The target was a PIN domain-containing protein from Rhodobacterales: MTKAFLDTCVLYPPILRDLLLGLADRGLYQPLWSESVAAEWLHTTARKGEPGAAEALARMRARWPGAEVAAAEAEWLDLPDPGDRHVLAGAIEGGAALLVTLNLRDFPRRSLAPHGLRAVPPDDLCMELWLAGREAVEAEVARVWPGLEGRPLRNALKKAELPRLGRALES

The starting design was a 65-residue minibinder: MSEEFLERLLRYIREALRRGMTAAEAYAFLRRSDPELFARLRRKFGLYLGRVILKYWKREKKKRQ

The site lay mostly along a target loop, where Ala70, Ala71 and Ala72 led into the acidic Glu73, Glu75 and Asp78 and the hydrophobic Trp76 and Leu77. Target helices supplied Ile92, Glu93 and Arg110, and another loop added Pro114 and His115. All structures and binding outcomes here were computed, and none has been measured.

Each variant carried one change to the binder and was compared with the reference, the best design up to that point. The first reference was the starting design, which could not be placed on the target with confidence.

The first variant, p.Leu47Pro, in a binder loop, was predicted to destabilize the complex. Proline restricts the backbone and removes its amide hydrogen, but neither design had a reliable pose in which to trace such an effect.

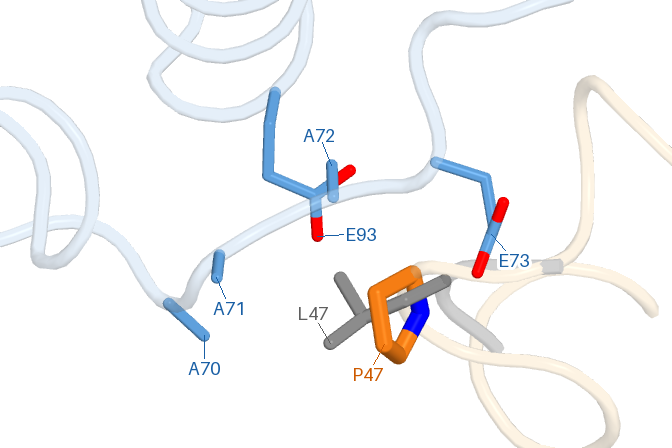
The p.Leu47Pro change, with the old side chain in gray, the new one in orange, and target Ala70, Ala71, Ala72, Glu73 and Glu93 in blue. The close-ups each come from a single predicted structure, whose polar contacts are dashed; the discussion ignores those that don't recur across predictions.

Reversing a charge in the binder's fourth helix, p.Arg51Glu was expected to hurt. A carboxylate could be unwelcome near an acidic loop, although the placement remained too uncertain to show that.

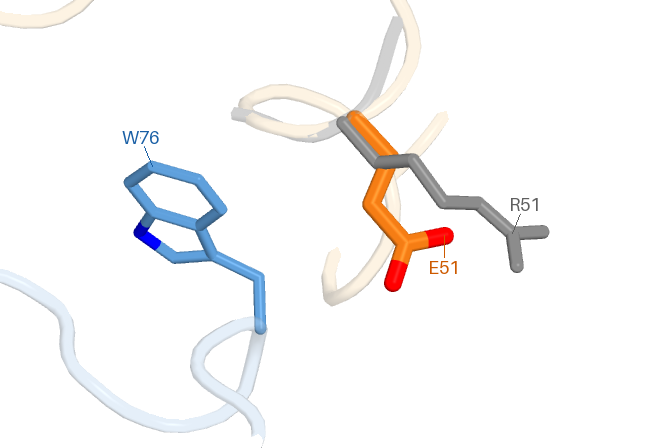
The p.Arg51Glu change near target Trp76, with the old binder superposed on the new pose.

In the second helix, p.Arg31Ile was predicted to destabilize the complex. It traded a flexible cation for a branched hydrophobic group, and there were no trustworthy contacts to explain the result.

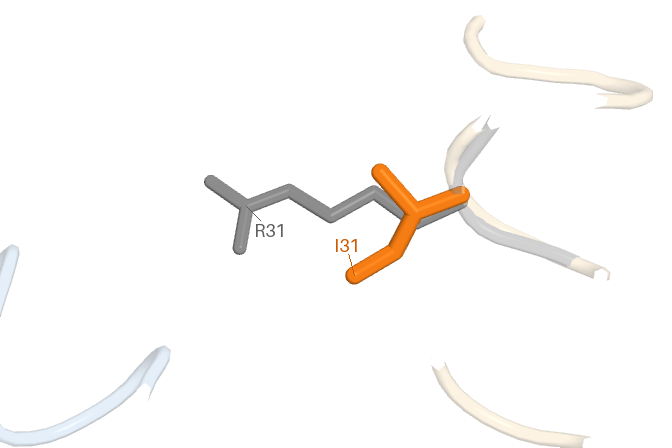
The p.Arg31Ile change, with the old binder superposed on the new pose and no target residue near enough to draw.

Earlier in that helix, p.Ala24Ile was expected to hurt. Isoleucine is bulkier than alanine and less favorable in a helix, but the unresolved docking left the cause open.

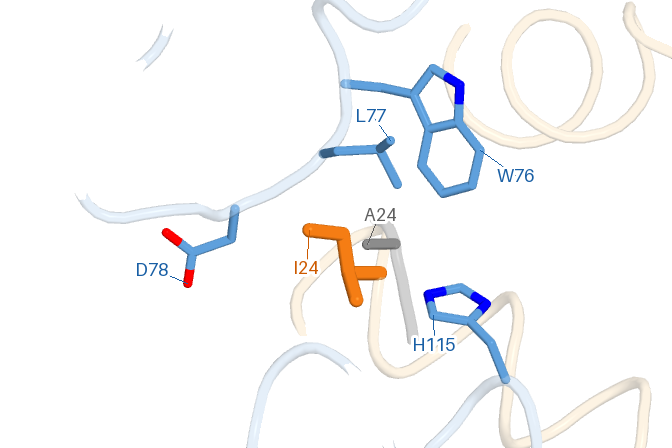
The p.Ala24Ile change beside target Trp76, Leu77, Asp78 and His115.

With p.Thr22Tyr, in the loop preceding the second helix, the prediction was a destabilized complex. Threonine often caps the start of a helix, a job tyrosine does poorly, though no dependable pose tied this to the outcome.

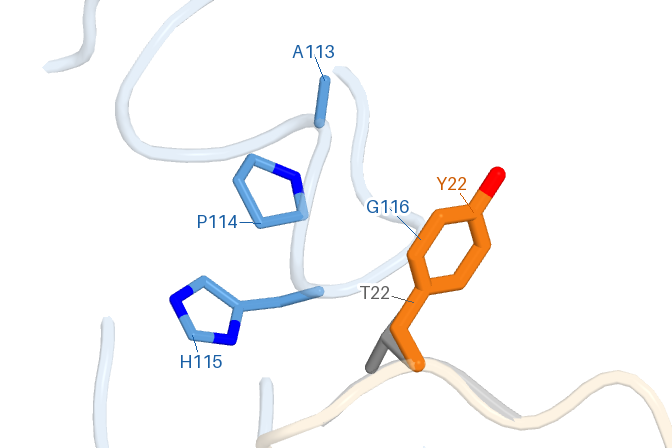
The p.Thr22Tyr change near target Ala113, Pro114, His115 and Gly116, with the old binder superposed on the new pose.

Back in the fourth helix, p.Arg51Ser was expected to hurt. Serine gave up both reach and positive charge, and the binder still had no well-defined position.

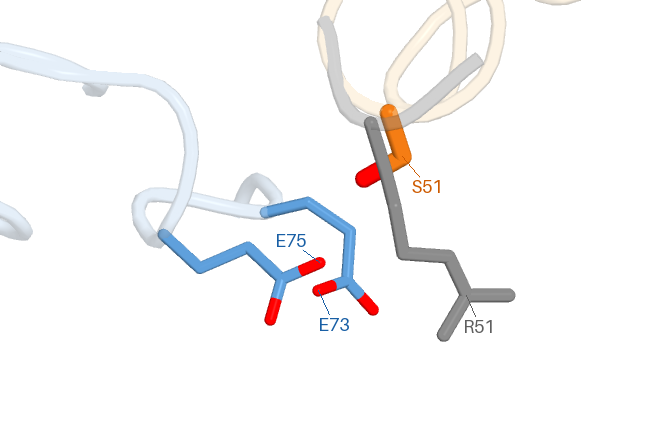
The p.Arg51Ser change with target Glu73 and Glu75.

Putting an indole on the second helix, p.Ala24Trp was predicted to destabilize the complex. The pose was again uncertain, but together with the isoleucine result this suggested that position 24 had little use for bulk.

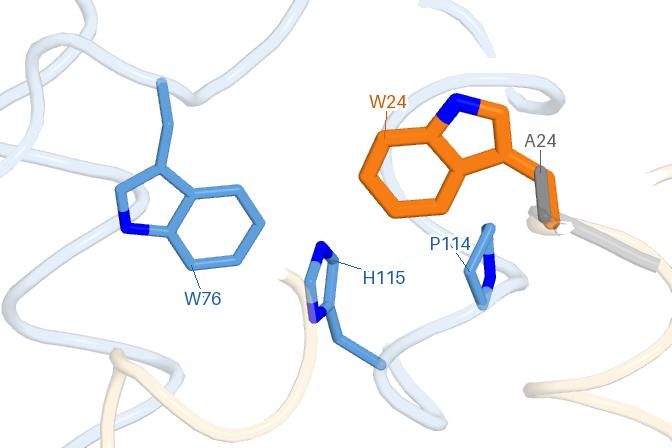
The p.Ala24Trp change near target Trp76, Pro114 and His115, with the old binder superposed on the new pose.

Exchanging one cation for another, p.Arg51Lys was predicted to stabilize the complex, and this variant became the reference. The binder now docked confidently, with its Lys51 resting against target Glu75. A positive side chain suits that acidic stretch, which could account for the glutamate and serine results. Arginine is positive too, however, so the advantage presumably came from lysine's smaller tip or its flexibility. The modelled contact was one of packing, with no salt bridge.

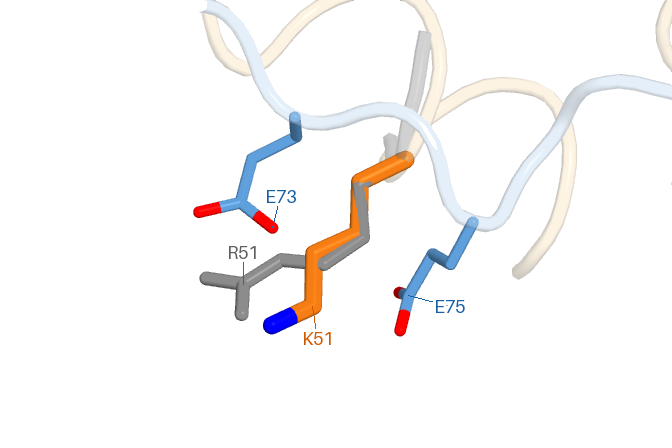
The p.Arg51Lys change with target Glu73 and Glu75.

In the loop before the fourth helix, p.Leu47Gly was expected to hurt. In the reference, binder Leu47 lay against target Ala70, Ala72 and Glu93, whereas with glycine the pose became uncertain. Removing the side chain probably cost that packing and loosened the loop as well.

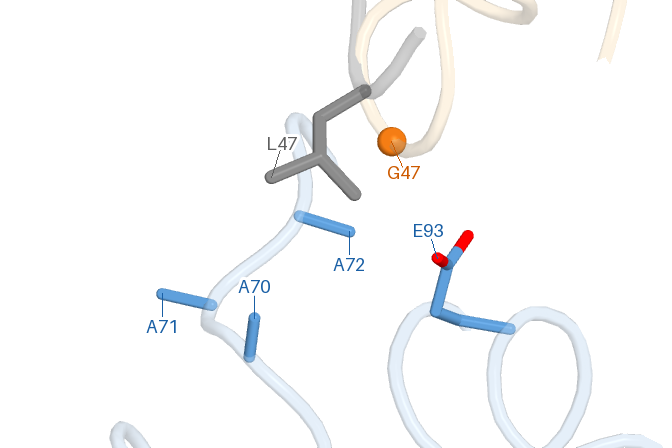
The p.Leu47Gly change beside target Ala70, Ala71, Ala72 and Glu93.

The fourth-helix change p.Gly50Met was predicted to destabilize the complex severely. Binder Gly50 had only grazed target Trp76, and the methionine variant could not be docked reliably. The glycine may have mattered by letting the helix approach the target closely, leaving no room for a long side chain.

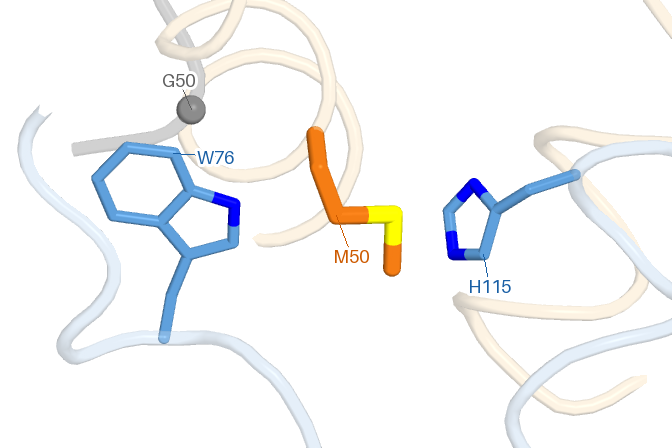
The p.Gly50Met change with target Trp76 and His115.

Adding a hydroxyl in the second helix, p.Ala24Ser was expected to help, and it joined Lys51 in the reference. Binder Ala24 had nestled against target Trp76 and Leu77. Serine kept both contacts and added a hydrogen bond to target His115. It seemed small enough to fit where isoleucine and tryptophan had fared badly, while offering the nearby imidazole a polar partner.

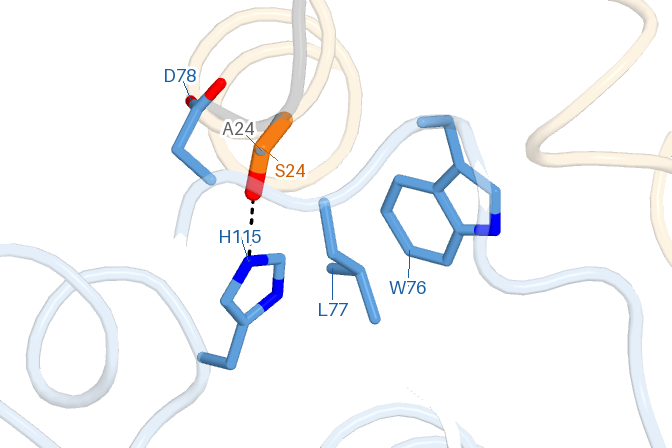
The p.Ala24Ser change among target Trp76, Leu77, Asp78 and His115.

For p.Gly50Phe, the prediction was a strongly destabilized complex. The light touch of binder Gly50 on target Trp76 gave way to an uncertain pose. One might imagine a phenyl ring stacking on that tryptophan, but both an aromatic ring and a flexible methionine had now fared poorly, which pointed to a shortage of space.

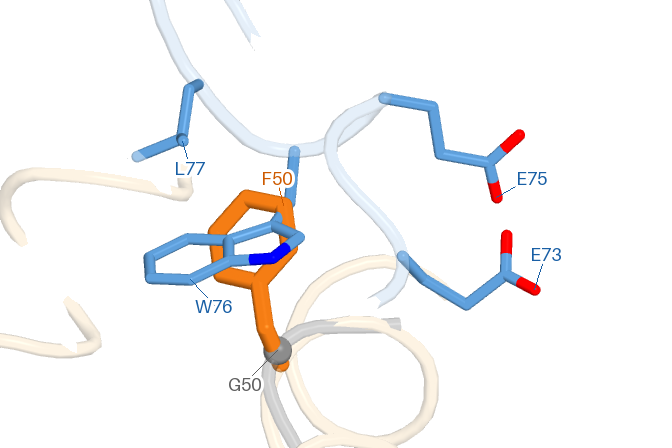
The p.Gly50Phe variant superposed on the earlier design's pose, with target Glu73, Glu75, Trp76 and Leu77.

One residue along, p.Lys51His was expected to hurt. Binder Lys51 by now packed against both Glu73 and Glu75 of the target, while histidine merely brushed Glu75 and Trp76. Being shorter and mostly neutral, histidine probably lacked the reach and charge to engage the two glutamates.

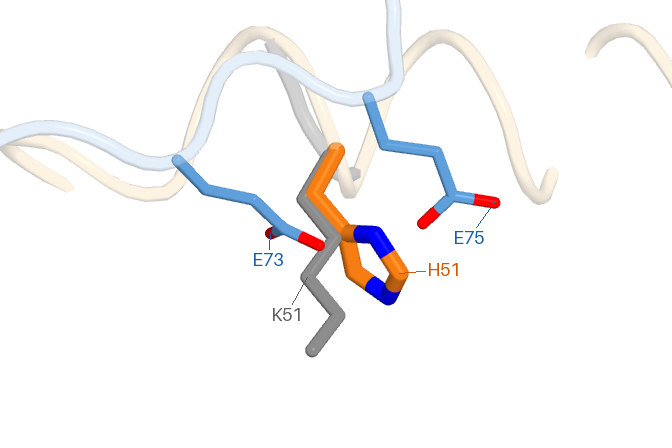
The p.Lys51His change with target Glu73 and Glu75.

In the third helix, p.Arg42Lys was predicted to stabilize the complex greatly, and it was carried forward with Ser24 and Lys51. Both arginine and lysine formed a salt bridge with target Glu93, so the presence of that pair did not explain the gain. The new contact appeared elsewhere, as a hydrogen bond between the backbones of binder Leu47 and target Glu73. Lysine may have held the salt bridge in a geometry that let the two loops settle together.

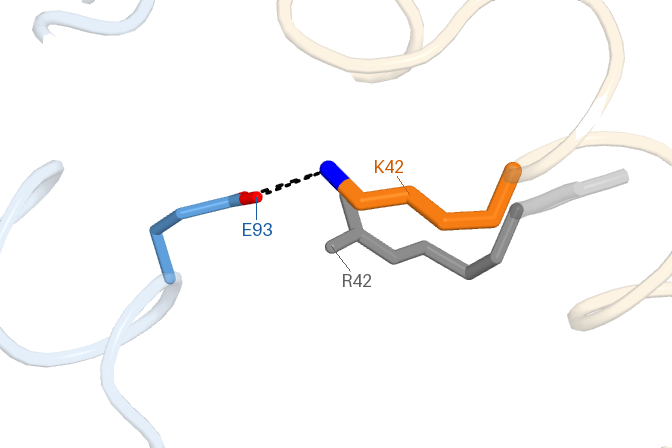
The p.Arg42Lys change with target Glu93.

Shortening the hydrophobic side chain in the binder loop, p.Leu47Val was predicted to leave stability about the same, and the reference kept leucine. Valine packed against target Ala71 and Ala72, where leucine had met Ala70, Ala72 and Glu93, and the backbone hydrogen bond to Glu73 persisted. The alanine patch apparently accepted either aliphatic shape.

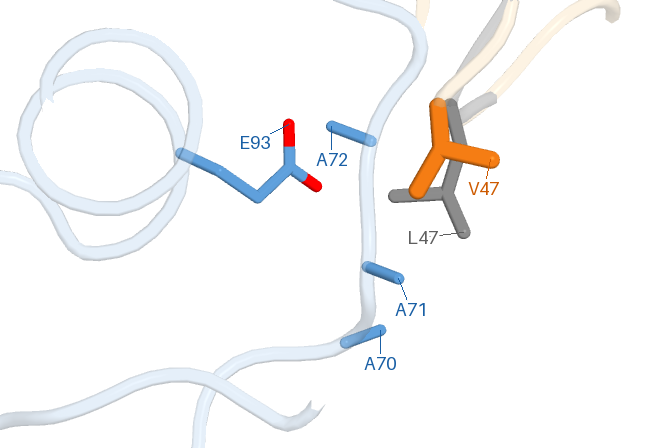
The p.Leu47Val change beside target Ala70, Ala71, Ala72 and Glu93.

At the same position, p.Leu47Glu was expected to hurt badly. Glutamate retained the backbone bond to target Glu73 and the packing on Ala72, but lost leucine's contacts with Ala70 and Glu93. The backbone bond alone was evidently not enough. A carboxylate likely paid a price for sitting on a nonpolar patch close to the target's own acids.

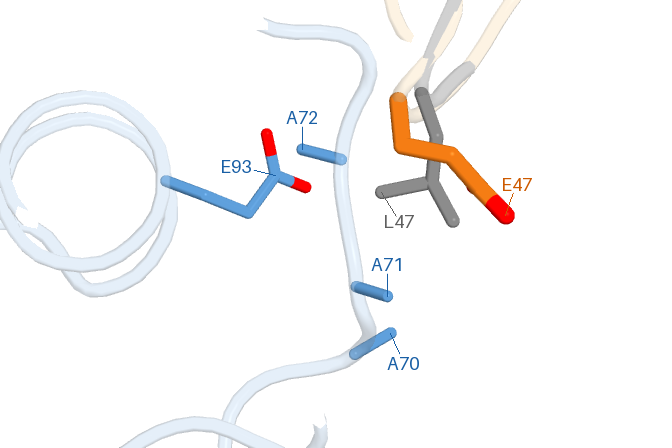
The p.Leu47Glu change beside target Ala70, Ala71, Ala72 and Glu93.

Trimming a third-helix side chain to a methyl group, p.Lys42Ala was predicted to destabilize the complex sharply. Alanine could not replace the salt bridge from binder Lys42 to target Glu93, and the binder no longer had a reliable placement. That suggested the charge pair served as an anchor.

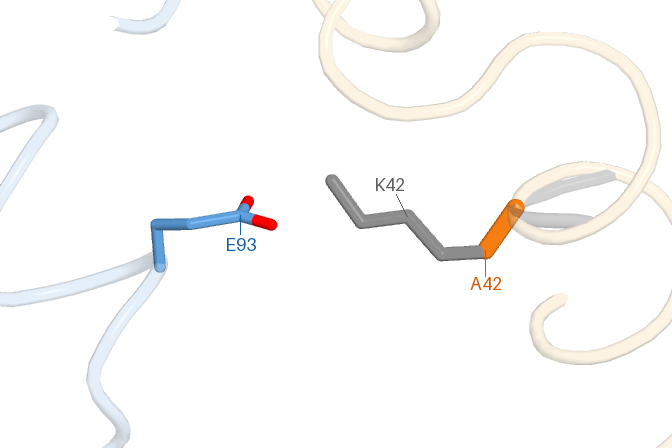
The p.Lys42Ala variant superposed on the earlier design's pose, with target Glu93.

The best design overall was p.Ala24Ser/p.Arg42Lys/p.Arg51Lys, which had a confidently modelled interface and was predicted to form a far more stable complex than the start: MSEEFLERLLRYIREALRRGMTASEAYAFLRRSDPELFARLKRKFGLYLGKVILKYWKREKKKRQ

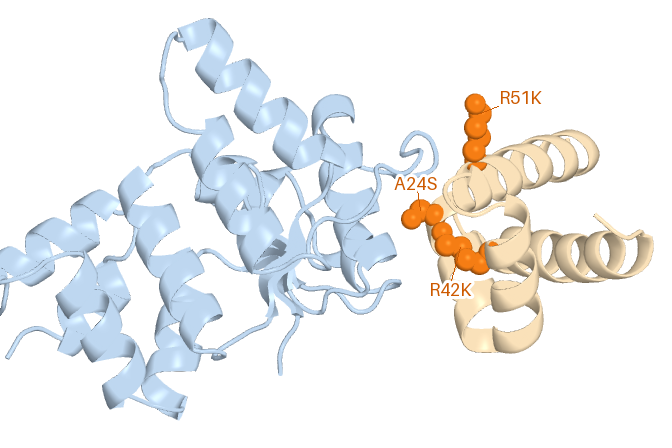
The whole final complex, with the target in pale blue, the binder in pale orange and the side chains that differ from the start as orange spheres.

Taken together, the predictions favored a binder that met the target's acids with lysines, one at position 42 bridging to Glu93 and one at 51 lying along Glu73 and Glu75. Charge was only part of it, since lysine outranked arginine in both places. At binder position 47 they favored an aliphatic residue, leucine or valine, on the target's alanine patch, with its backbone hydrogen-bonded to Glu73. Near target Trp76 they favored small residues at two binder positions: glycine at 50, and serine at 24, where it could also bond to target His115.

The rest of the modelled interface came from positions that were never varied, so their preferences remained untested. Binder Tyr27 and Leu54 packed on target Trp76, with Leu54 also meeting Glu75. Binder Tyr48 lay against target Glu73, and binder Glu25 and Ala28 against target Pro114.

The predictions argued most strongly against bulk at binder position 50, an acid at 47 and removal of the cation at 42. They also disfavored large side chains at 24, glycine or proline at 47, and acidic or shorter neutral residues at 51, along with tyrosine at 22 and isoleucine at 31, for which the contacts offered no explanation.